# Reading a minibinder's interface with a MerR family regulator

The starting design was an 80-residue minibinder that laid a loop, a helix and part of its sheet against a MerR family DNA-binding transcriptional regulator from Chloroflexota, or possibly one domain of it. All structures here were modelled, and binding effects were computed from them rather than measured.

Target sequence: MMTTREQTACITITVAARRTGLSPSTVRRYIRLGLVSEVLTEADLAELRRIRRLTDLGVNLAGVEIILHMRRQIESLREEVARLERLVASSTLLEVPETWLRPLLSDRGDIE

Starting binder: SELERLGITLEEAKELGRQAAADGLIEADESDIRPAESVKIVRDASGREHVALIAKDEDGEPWVYAAAPLEKVIEKHRAQ

The two are predicted to dock like this:
Amino acid sequence: MMTTREQTACITITVAARRTGLSPSTVRRYIRLGLVSEVLTEADLAELRRIRRLTDLGVNLAGVEIILHMRRQIESLREEVARLERLVASSTLLEVPETWLRPLLSDRGDIE
Amino acid sequence: SELERLGITLEEAKELGRQAAADGLIEADESDIRPAESVKIVRDASGREHVALIAKDEDGEPWVYAAAPLEKVIEKHRAQ
Repeated sequence: MMTTREQTACITITVAARRTGLSPSTVRRYIRLGLVSEVLTEADLAELRRIRRLTDLGVNLAGVEIILHMRRQIESLREEVARLERLVASSTLLEVPETWLRPLLSDRGDIE
Repeated sequence: SELERLGITLEEAKELGRQAAADGLIEADESDIRPAESVKIVRDASGREHVALIAKDEDGEPWVYAAAPLEKVIEKHRAQ
């Protein structure tokens, strides 16, 4: 898998706090509440920045949790749509035999 | 226990943690250098497993203070 080292690198609480403008105790609190993972990566720093933006707008942490959950659901659905679009596009562009494609499409191919 | 299955001792995990920091797999500050008390496998937000070094904070609560991806740790361990 071709990934950047930053996608697999861990970030300590001290560094995460510095890079997000939060206190270490606030970062620990967000970990305890389950808003971010206890193993912090760049994805978690992005989430911490999002939490900070929301709290700066006056959203309480219960509202933050709901918003983050909804964003994760939206992102998951978008990834699923993108995956299905790539599957359809690749079958069209690669002239793959129809017999290879039918099992993938026929699970839901009757829906109209 | 999970590390026993992999054949990795606490001291080996500490050394692999230092090597991971040197390799840029851990972004840490000098103040994060602490005696680790234990090692365990934890998952990040994407579900990827990491070997994590556990130490206590000022209140005596255990926290992950350093971690490296499990597959990288196994790769380095087997190369030795």

In the binder's loop, L25 and E27 formed main-chain hydrogen bonds with target C10, and E27 also paired with target T12. Binder E27 and D29 made salt bridges to target R19 and R18, respectively, while D32 in helix 3 hydrogen-bonded to target T12 and T14. The sheet covered target V39 and placed binder W63 against target R28 and I31.

Each mutant carried two binder replacements and was compared with the reference, meaning the best design up to that point.

## The loop and helix 3

The D32T/D57H mutant was predicted to perform worse than the reference. D32 had bonded to the target threonines, whereas D57 in strand 2 only grazed target R28. Threonine may be a poor substitute for a carboxylate that accepts hydroxyl hydrogen bonds, but there was no reliable model of the mutant complex to check.

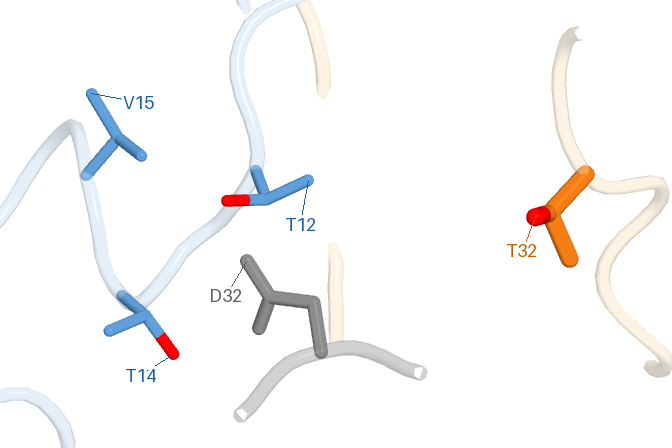
D32T overlaid on the earlier pose near target T12, T14 and V15, with the old side chain gray, the new one orange and target residues blue. Each close-up shows one of several predicted models, with close polar atoms joined by dashes; only those that persist from model to model count as bonds in the text.

With E27D/A28I, predicted recognition deteriorated. Besides reaching target R19, E27 had rested on target I11 and V15, while A28 brushed target T12 and V15. Aspartate keeps the charge with less reach, and isoleucine adds bulk. Either could have disturbed the loop, whose placement became uncertain.

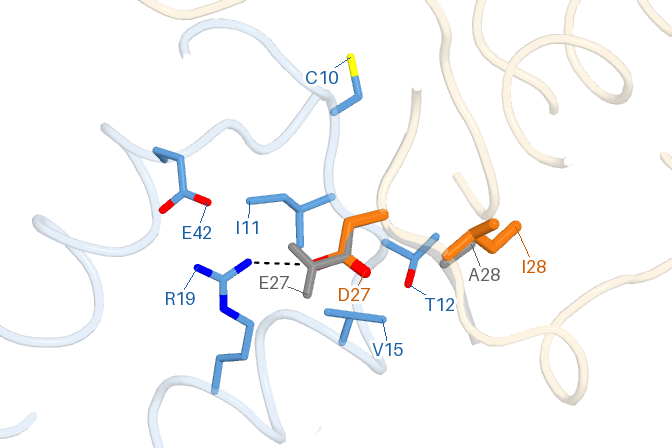
E27D and A28I beside target I11, T12, V15 and R19.

L25I/E61R was expected to bind more weakly than the reference, and its docking was unresolved. L25 had bonded through its backbone, which a β-branched residue might distort. E61 in strand 3 had paired with target R32, so arginine there risked repulsion.

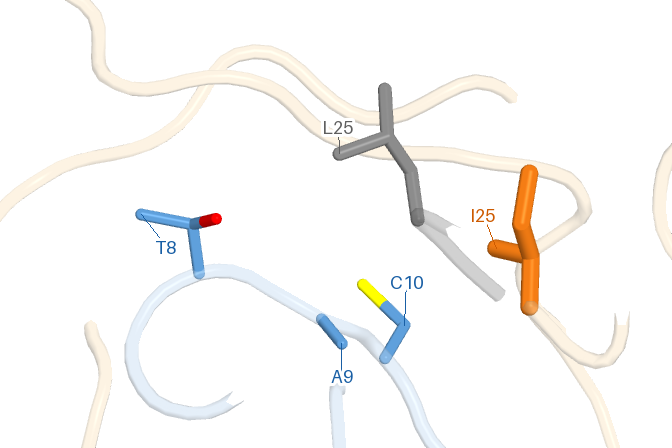
L25I superimposed on the earlier pose, with target T8, A9 and C10.

E27V/D29H fared worse than the reference in the predictions. It removed the loop carboxylates that had met target R19 and R18. Lost charge pairing was a plausible cause, although no dependable pose emerged.

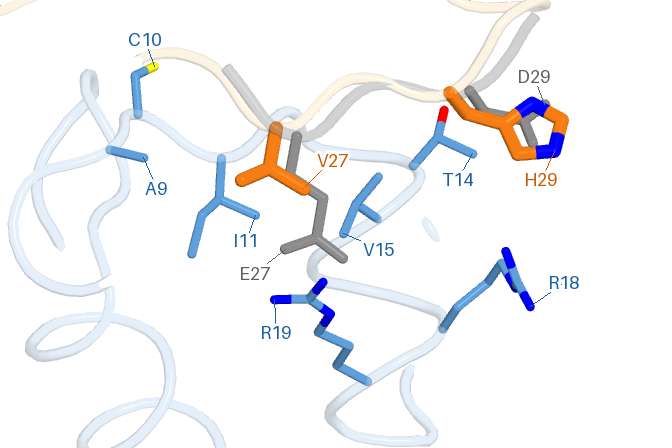
E27V and D29H near target T14, V15, R18 and R19.

Modelled recognition declined with L25P/E27N, which could not be placed with confidence. Both original residues had paired with the backbone of target C10. Proline lacks an amide hydrogen and restricts the chain, while neutral asparagine cannot form a salt bridge with target R19.

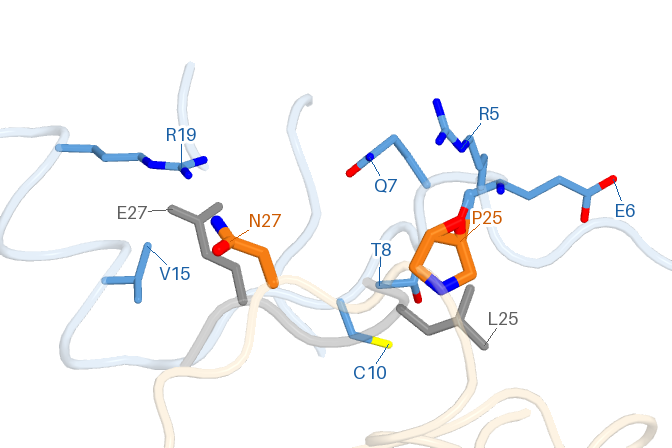
L25P and E27N with target T8, C10, V15 and R19.

Weaker binding was expected of I26F/E27R. I26 had only skimmed target C10 and T12, and without a trustworthy pose the fit of phenylalanine was unknown. Arginine at 27 would bring positive charge toward target R19, probably an unfavorable exchange despite target E42 lying nearby.

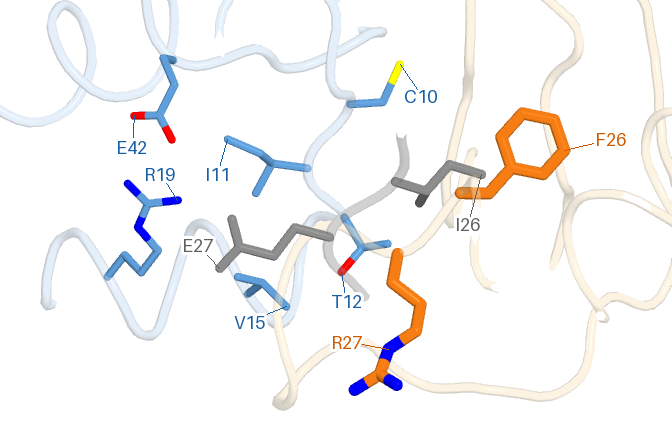
I26F and E27R laid onto the earlier pose beside target C10, T12, R19 and E42.

E27M/D29E was computed to perform worse than the reference. Methionine could in principle cover target I11 and V15 but offered no charge, while glutamate lengthened the acid facing target R18. The complex was too uncertain to separate these effects.

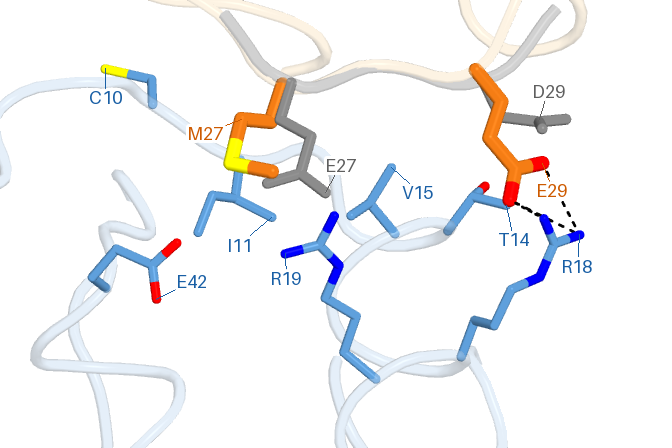
E27M and D29E near target I11, V15, R18 and R19.

Recognition was predicted to suffer with L25S/D32N, again without a settled pose. Serine might have loosened the loop at target C10, and asparagine might have accepted hydrogen bonds from target T12 and T14 less effectively than aspartate.

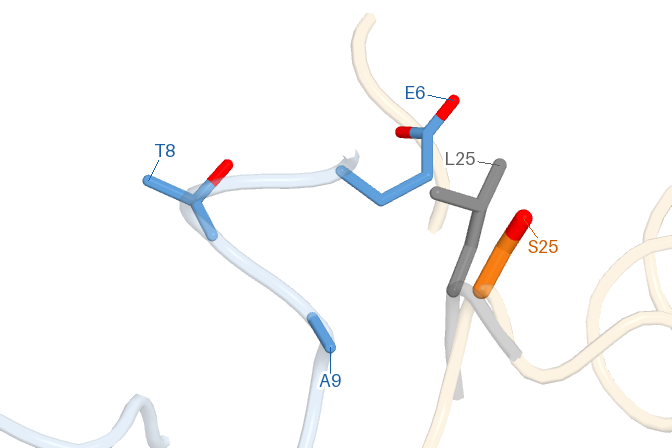
L25S with target E6, T8 and A9.

## The sheet and its surroundings

R43K/E61W was expected to bind less tightly than the reference. The strand 1 replacement was conservative, at a position only just reaching target V39. Tryptophan at 61 removed the acid paired with target R32, a possible cost that the unreliable pose could not confirm.

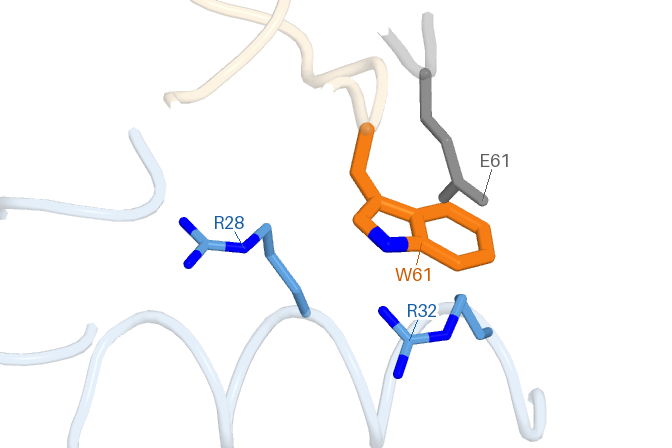
E61W beside target R28 and R32.

A45I/A67D performed worse in the calculations and gave no convincing complex. Loop residue A45 had lain at the fringe, near target S37 and D44, while A67 in strand 3 sat against target C10 and V39. Burying a charge on that nonpolar patch would probably be costly.

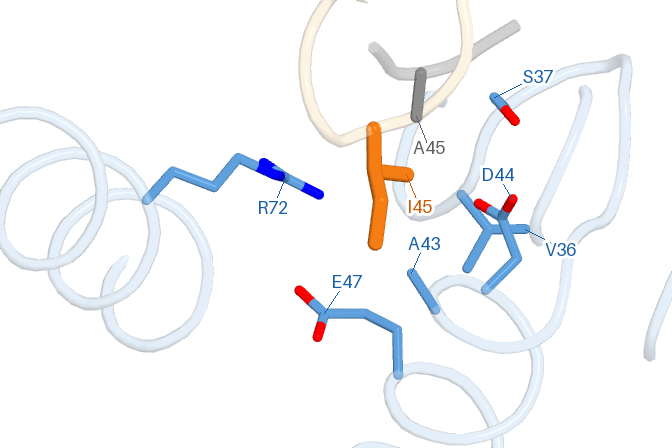
A45I near target S37, D44 and E47.

With G17L/W63Q, predicted recognition improved greatly, and this mutant replaced the starting design as the reference. Position 17 in helix 2 had no persistent target contact before or after. In strand 3, glutamine kept tryptophan's contact with target R28 but gave up target I31.

The binder also shifted. Its V42 left target V39, while I26 settled on target C10, D29 gained a backbone hydrogen bond with target T12, and S31 bonded to target T14. Leucine may have stabilized its helix, or removing the bulky indole may have let the loop seat more closely. Neither replacement was tested alone.

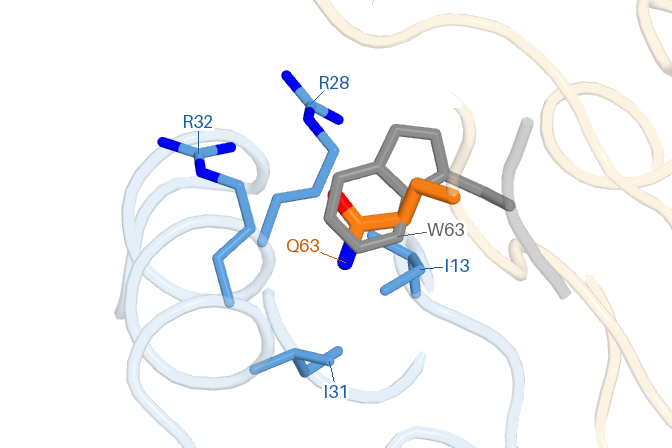
W63Q among target I13, R28, I31 and R32.

## The acidic stretch and strand 3

E27S/D32L was expected to bind far more weakly than the new reference. In that reference, D32 bonded to target T12 and T14 and to the backbone of target I13 and T14. A leucine side chain cannot make such bonds, and serine lacks the reach and charge of E27. These were likely losses, though the mutant's position remained undetermined.

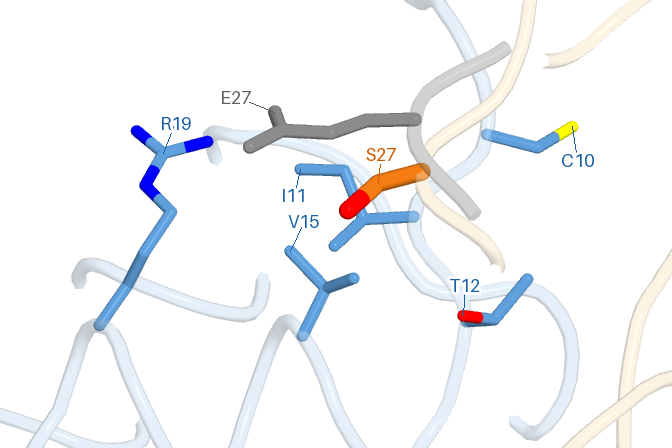
E27S overlaid on the earlier pose with target C10, T12, V15 and R19.

Q63M/Y65Q was predicted to perform on par with the reference and was not kept. Methionine extended the contact at 63 from target R28 to target I13, I31 and R32. However, Y65 had paired with the backbone of target I13 and leaned on target I13 and R28, whereas Q65 hardly reached them. Binder A28 and D32 also lost packing against target T12 and I13, respectively. Gains and losses may have cancelled.

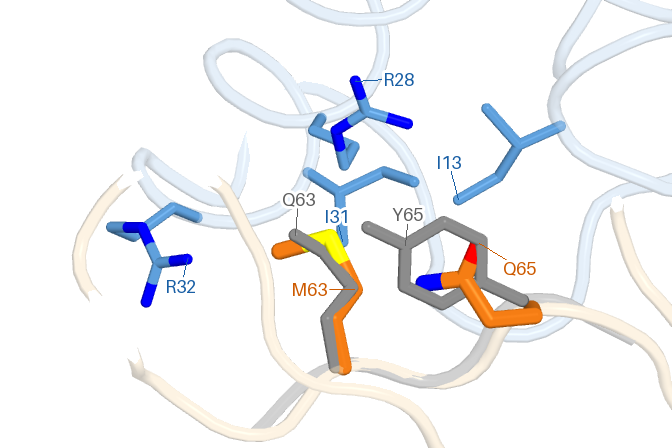
Q63M and Y65Q beside target I13, R28, I31 and R32.

With Q63M/V64P, modelled recognition stayed about the same, so the reference stood. Methionine made the same broader contacts, proline rested on target E38 as valine had, and binder E58 picked up target S25. The additional contacts brought no evident advantage, for reasons the structure did not reveal.

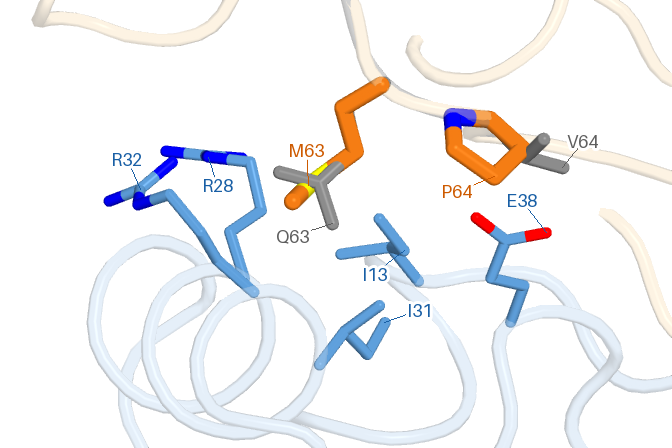
Q63M and V64P with target I13, R28, I31, R32 and E38.

Much weaker binding was expected of D29N/D32P, for which no credible pose was found. Asparagine removed the charge facing target R18. Proline removed the carboxylate bonded around target T12 to T14 and may also have distorted helix 3.

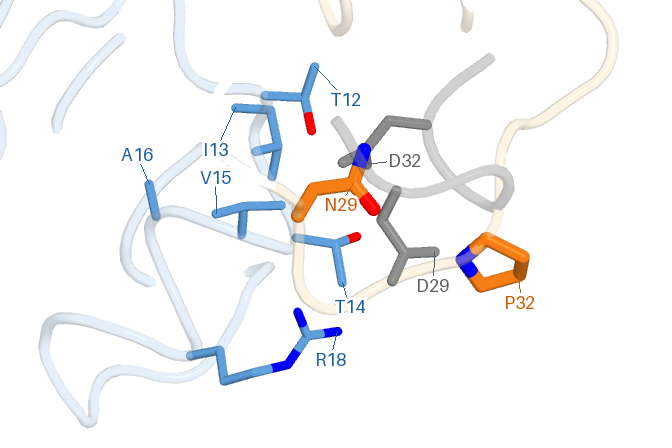
D29N and D32P superimposed on the earlier pose near target T12, I13, T14 and R18.

E27R/E58P performed far worse than the reference in the predictions. R27 merely grazed target C10, having lost glutamate's backbone pairing, nonpolar contacts and salt bridge to target R19. In another loop, P58 gave up the salt bridge from E58 to target R28, and binder D32 also stopped packing against target I13. Both replacements removed acids facing arginines, so both may have contributed.

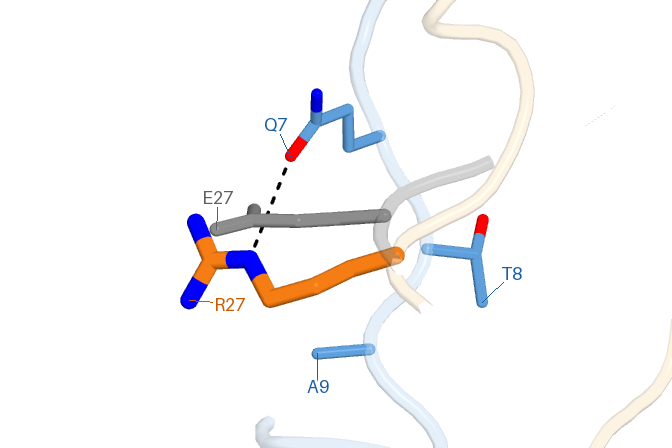
E27R with the old binder laid onto the new pose, near target Q7, T8 and A9.

Recognition was predicted to worsen with D29E/V64I. Isoleucine still touched target E38, and E29 kept the salt bridge to target R18 while adding contact with target V15. Yet the backbone hydrogen bond between position 29 and target T12 disappeared, as did the bond from D32 to the backbone of target I13. This suggested that local geometry mattered as well as charge.

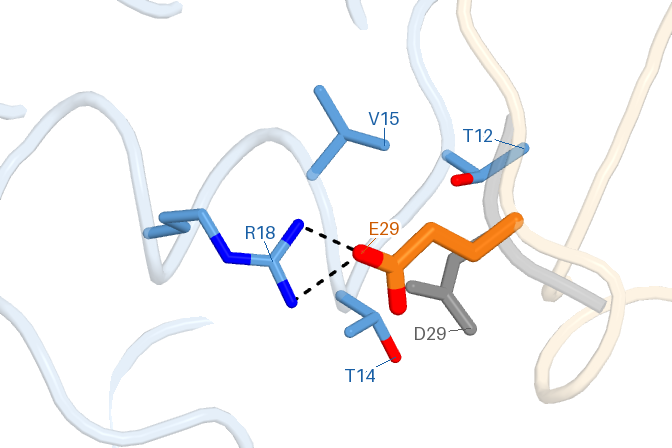
D29E beside target T12, T14, V15 and R18.

E27W/Y65Q was expected to bind far less tightly than the reference and could not be positioned reliably. Tryptophan put a large neutral ring where glutamate had met target R19, and Y65Q removed the ring lying on target I13. Because Y65Q had been tolerated alongside Q63M, E27W was the likelier cause, although methionine may have compensated in that mutant.

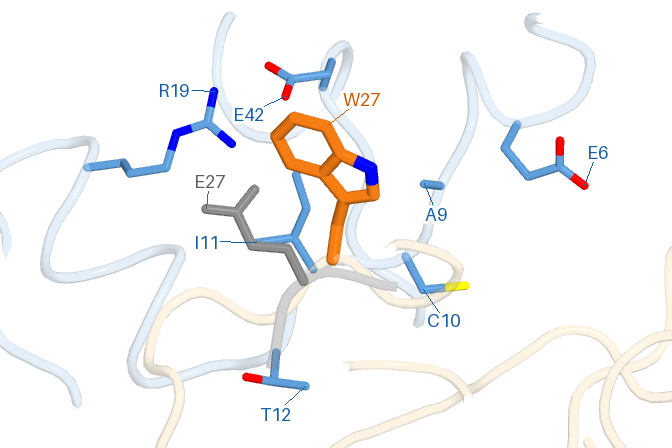
E27W laid onto the earlier pose with target C10, I11, T12, R19 and E42.

With E2R/A66G, predicted recognition improved, and both replacements were carried forward. Position 2 in helix 1 made no lasting target contact as either residue. In strand 3, A66 had pressed against target T12, which glycine only brushed, while binder E58 gained contact with target S25. Removing the methyl may have eased the fit, or arginine may have acted through overall charge, but the contacts did not clearly explain the gain.

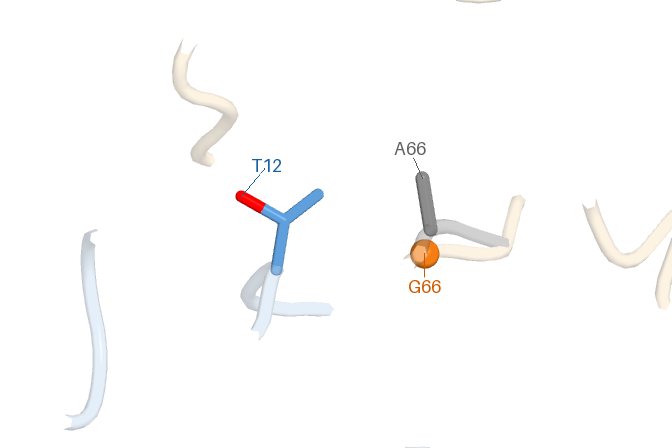
A66G next to target T12.

## What the target wants at the interface

The best design combined E2R, G17L, W63Q and A66G. It was predicted to bind far better than the start, with a confidently modelled interface.

Final binder: SRLERLGITLEEAKELLRQAAADGLIEADESDIRPAESVKIVRDASGREHVALIAKDEDGEPQVYGAAPLEKVIEKHRAQ

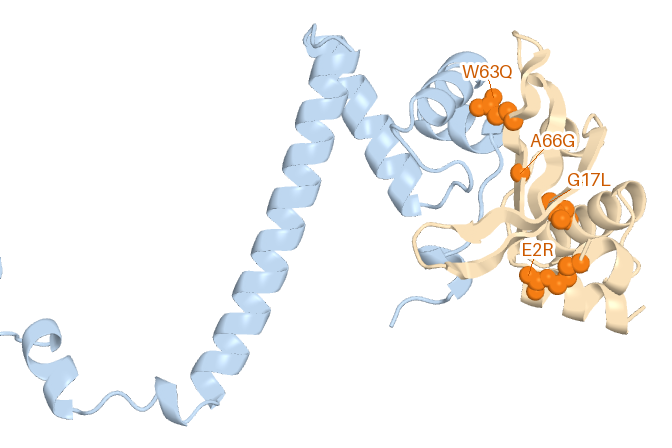
The whole final complex, with the target pale blue, the binder pale orange and side chains that differ from the start as orange spheres.

The predictions favored an acidic binder stretch fitted to target C10 through R19. That meant glutamate at 27, pairing through its backbone and reaching target R19, aspartate at 29 facing target R18, and aspartate at 32 bonding around target T12 to T14. Binder I26, A28 and S31 supported this fit. Every mutant altering 27, 29 or 32 fared worse, even when charge was preserved, though each also carried a second replacement.

Elsewhere, the favored design set binder D57 and E58 against target R32 and R28, Y65 along target I13, and H50 and a small A67 on target V39. Glutamine or methionine suited position 63, and leucine at 17, arginine at 2 and glycine at 66 were favored as parts of their pairs. The predictions argued against neutralizing, reversing or resizing the central acids and, more tentatively, against replacing L25 or E61 or putting a charge at 67.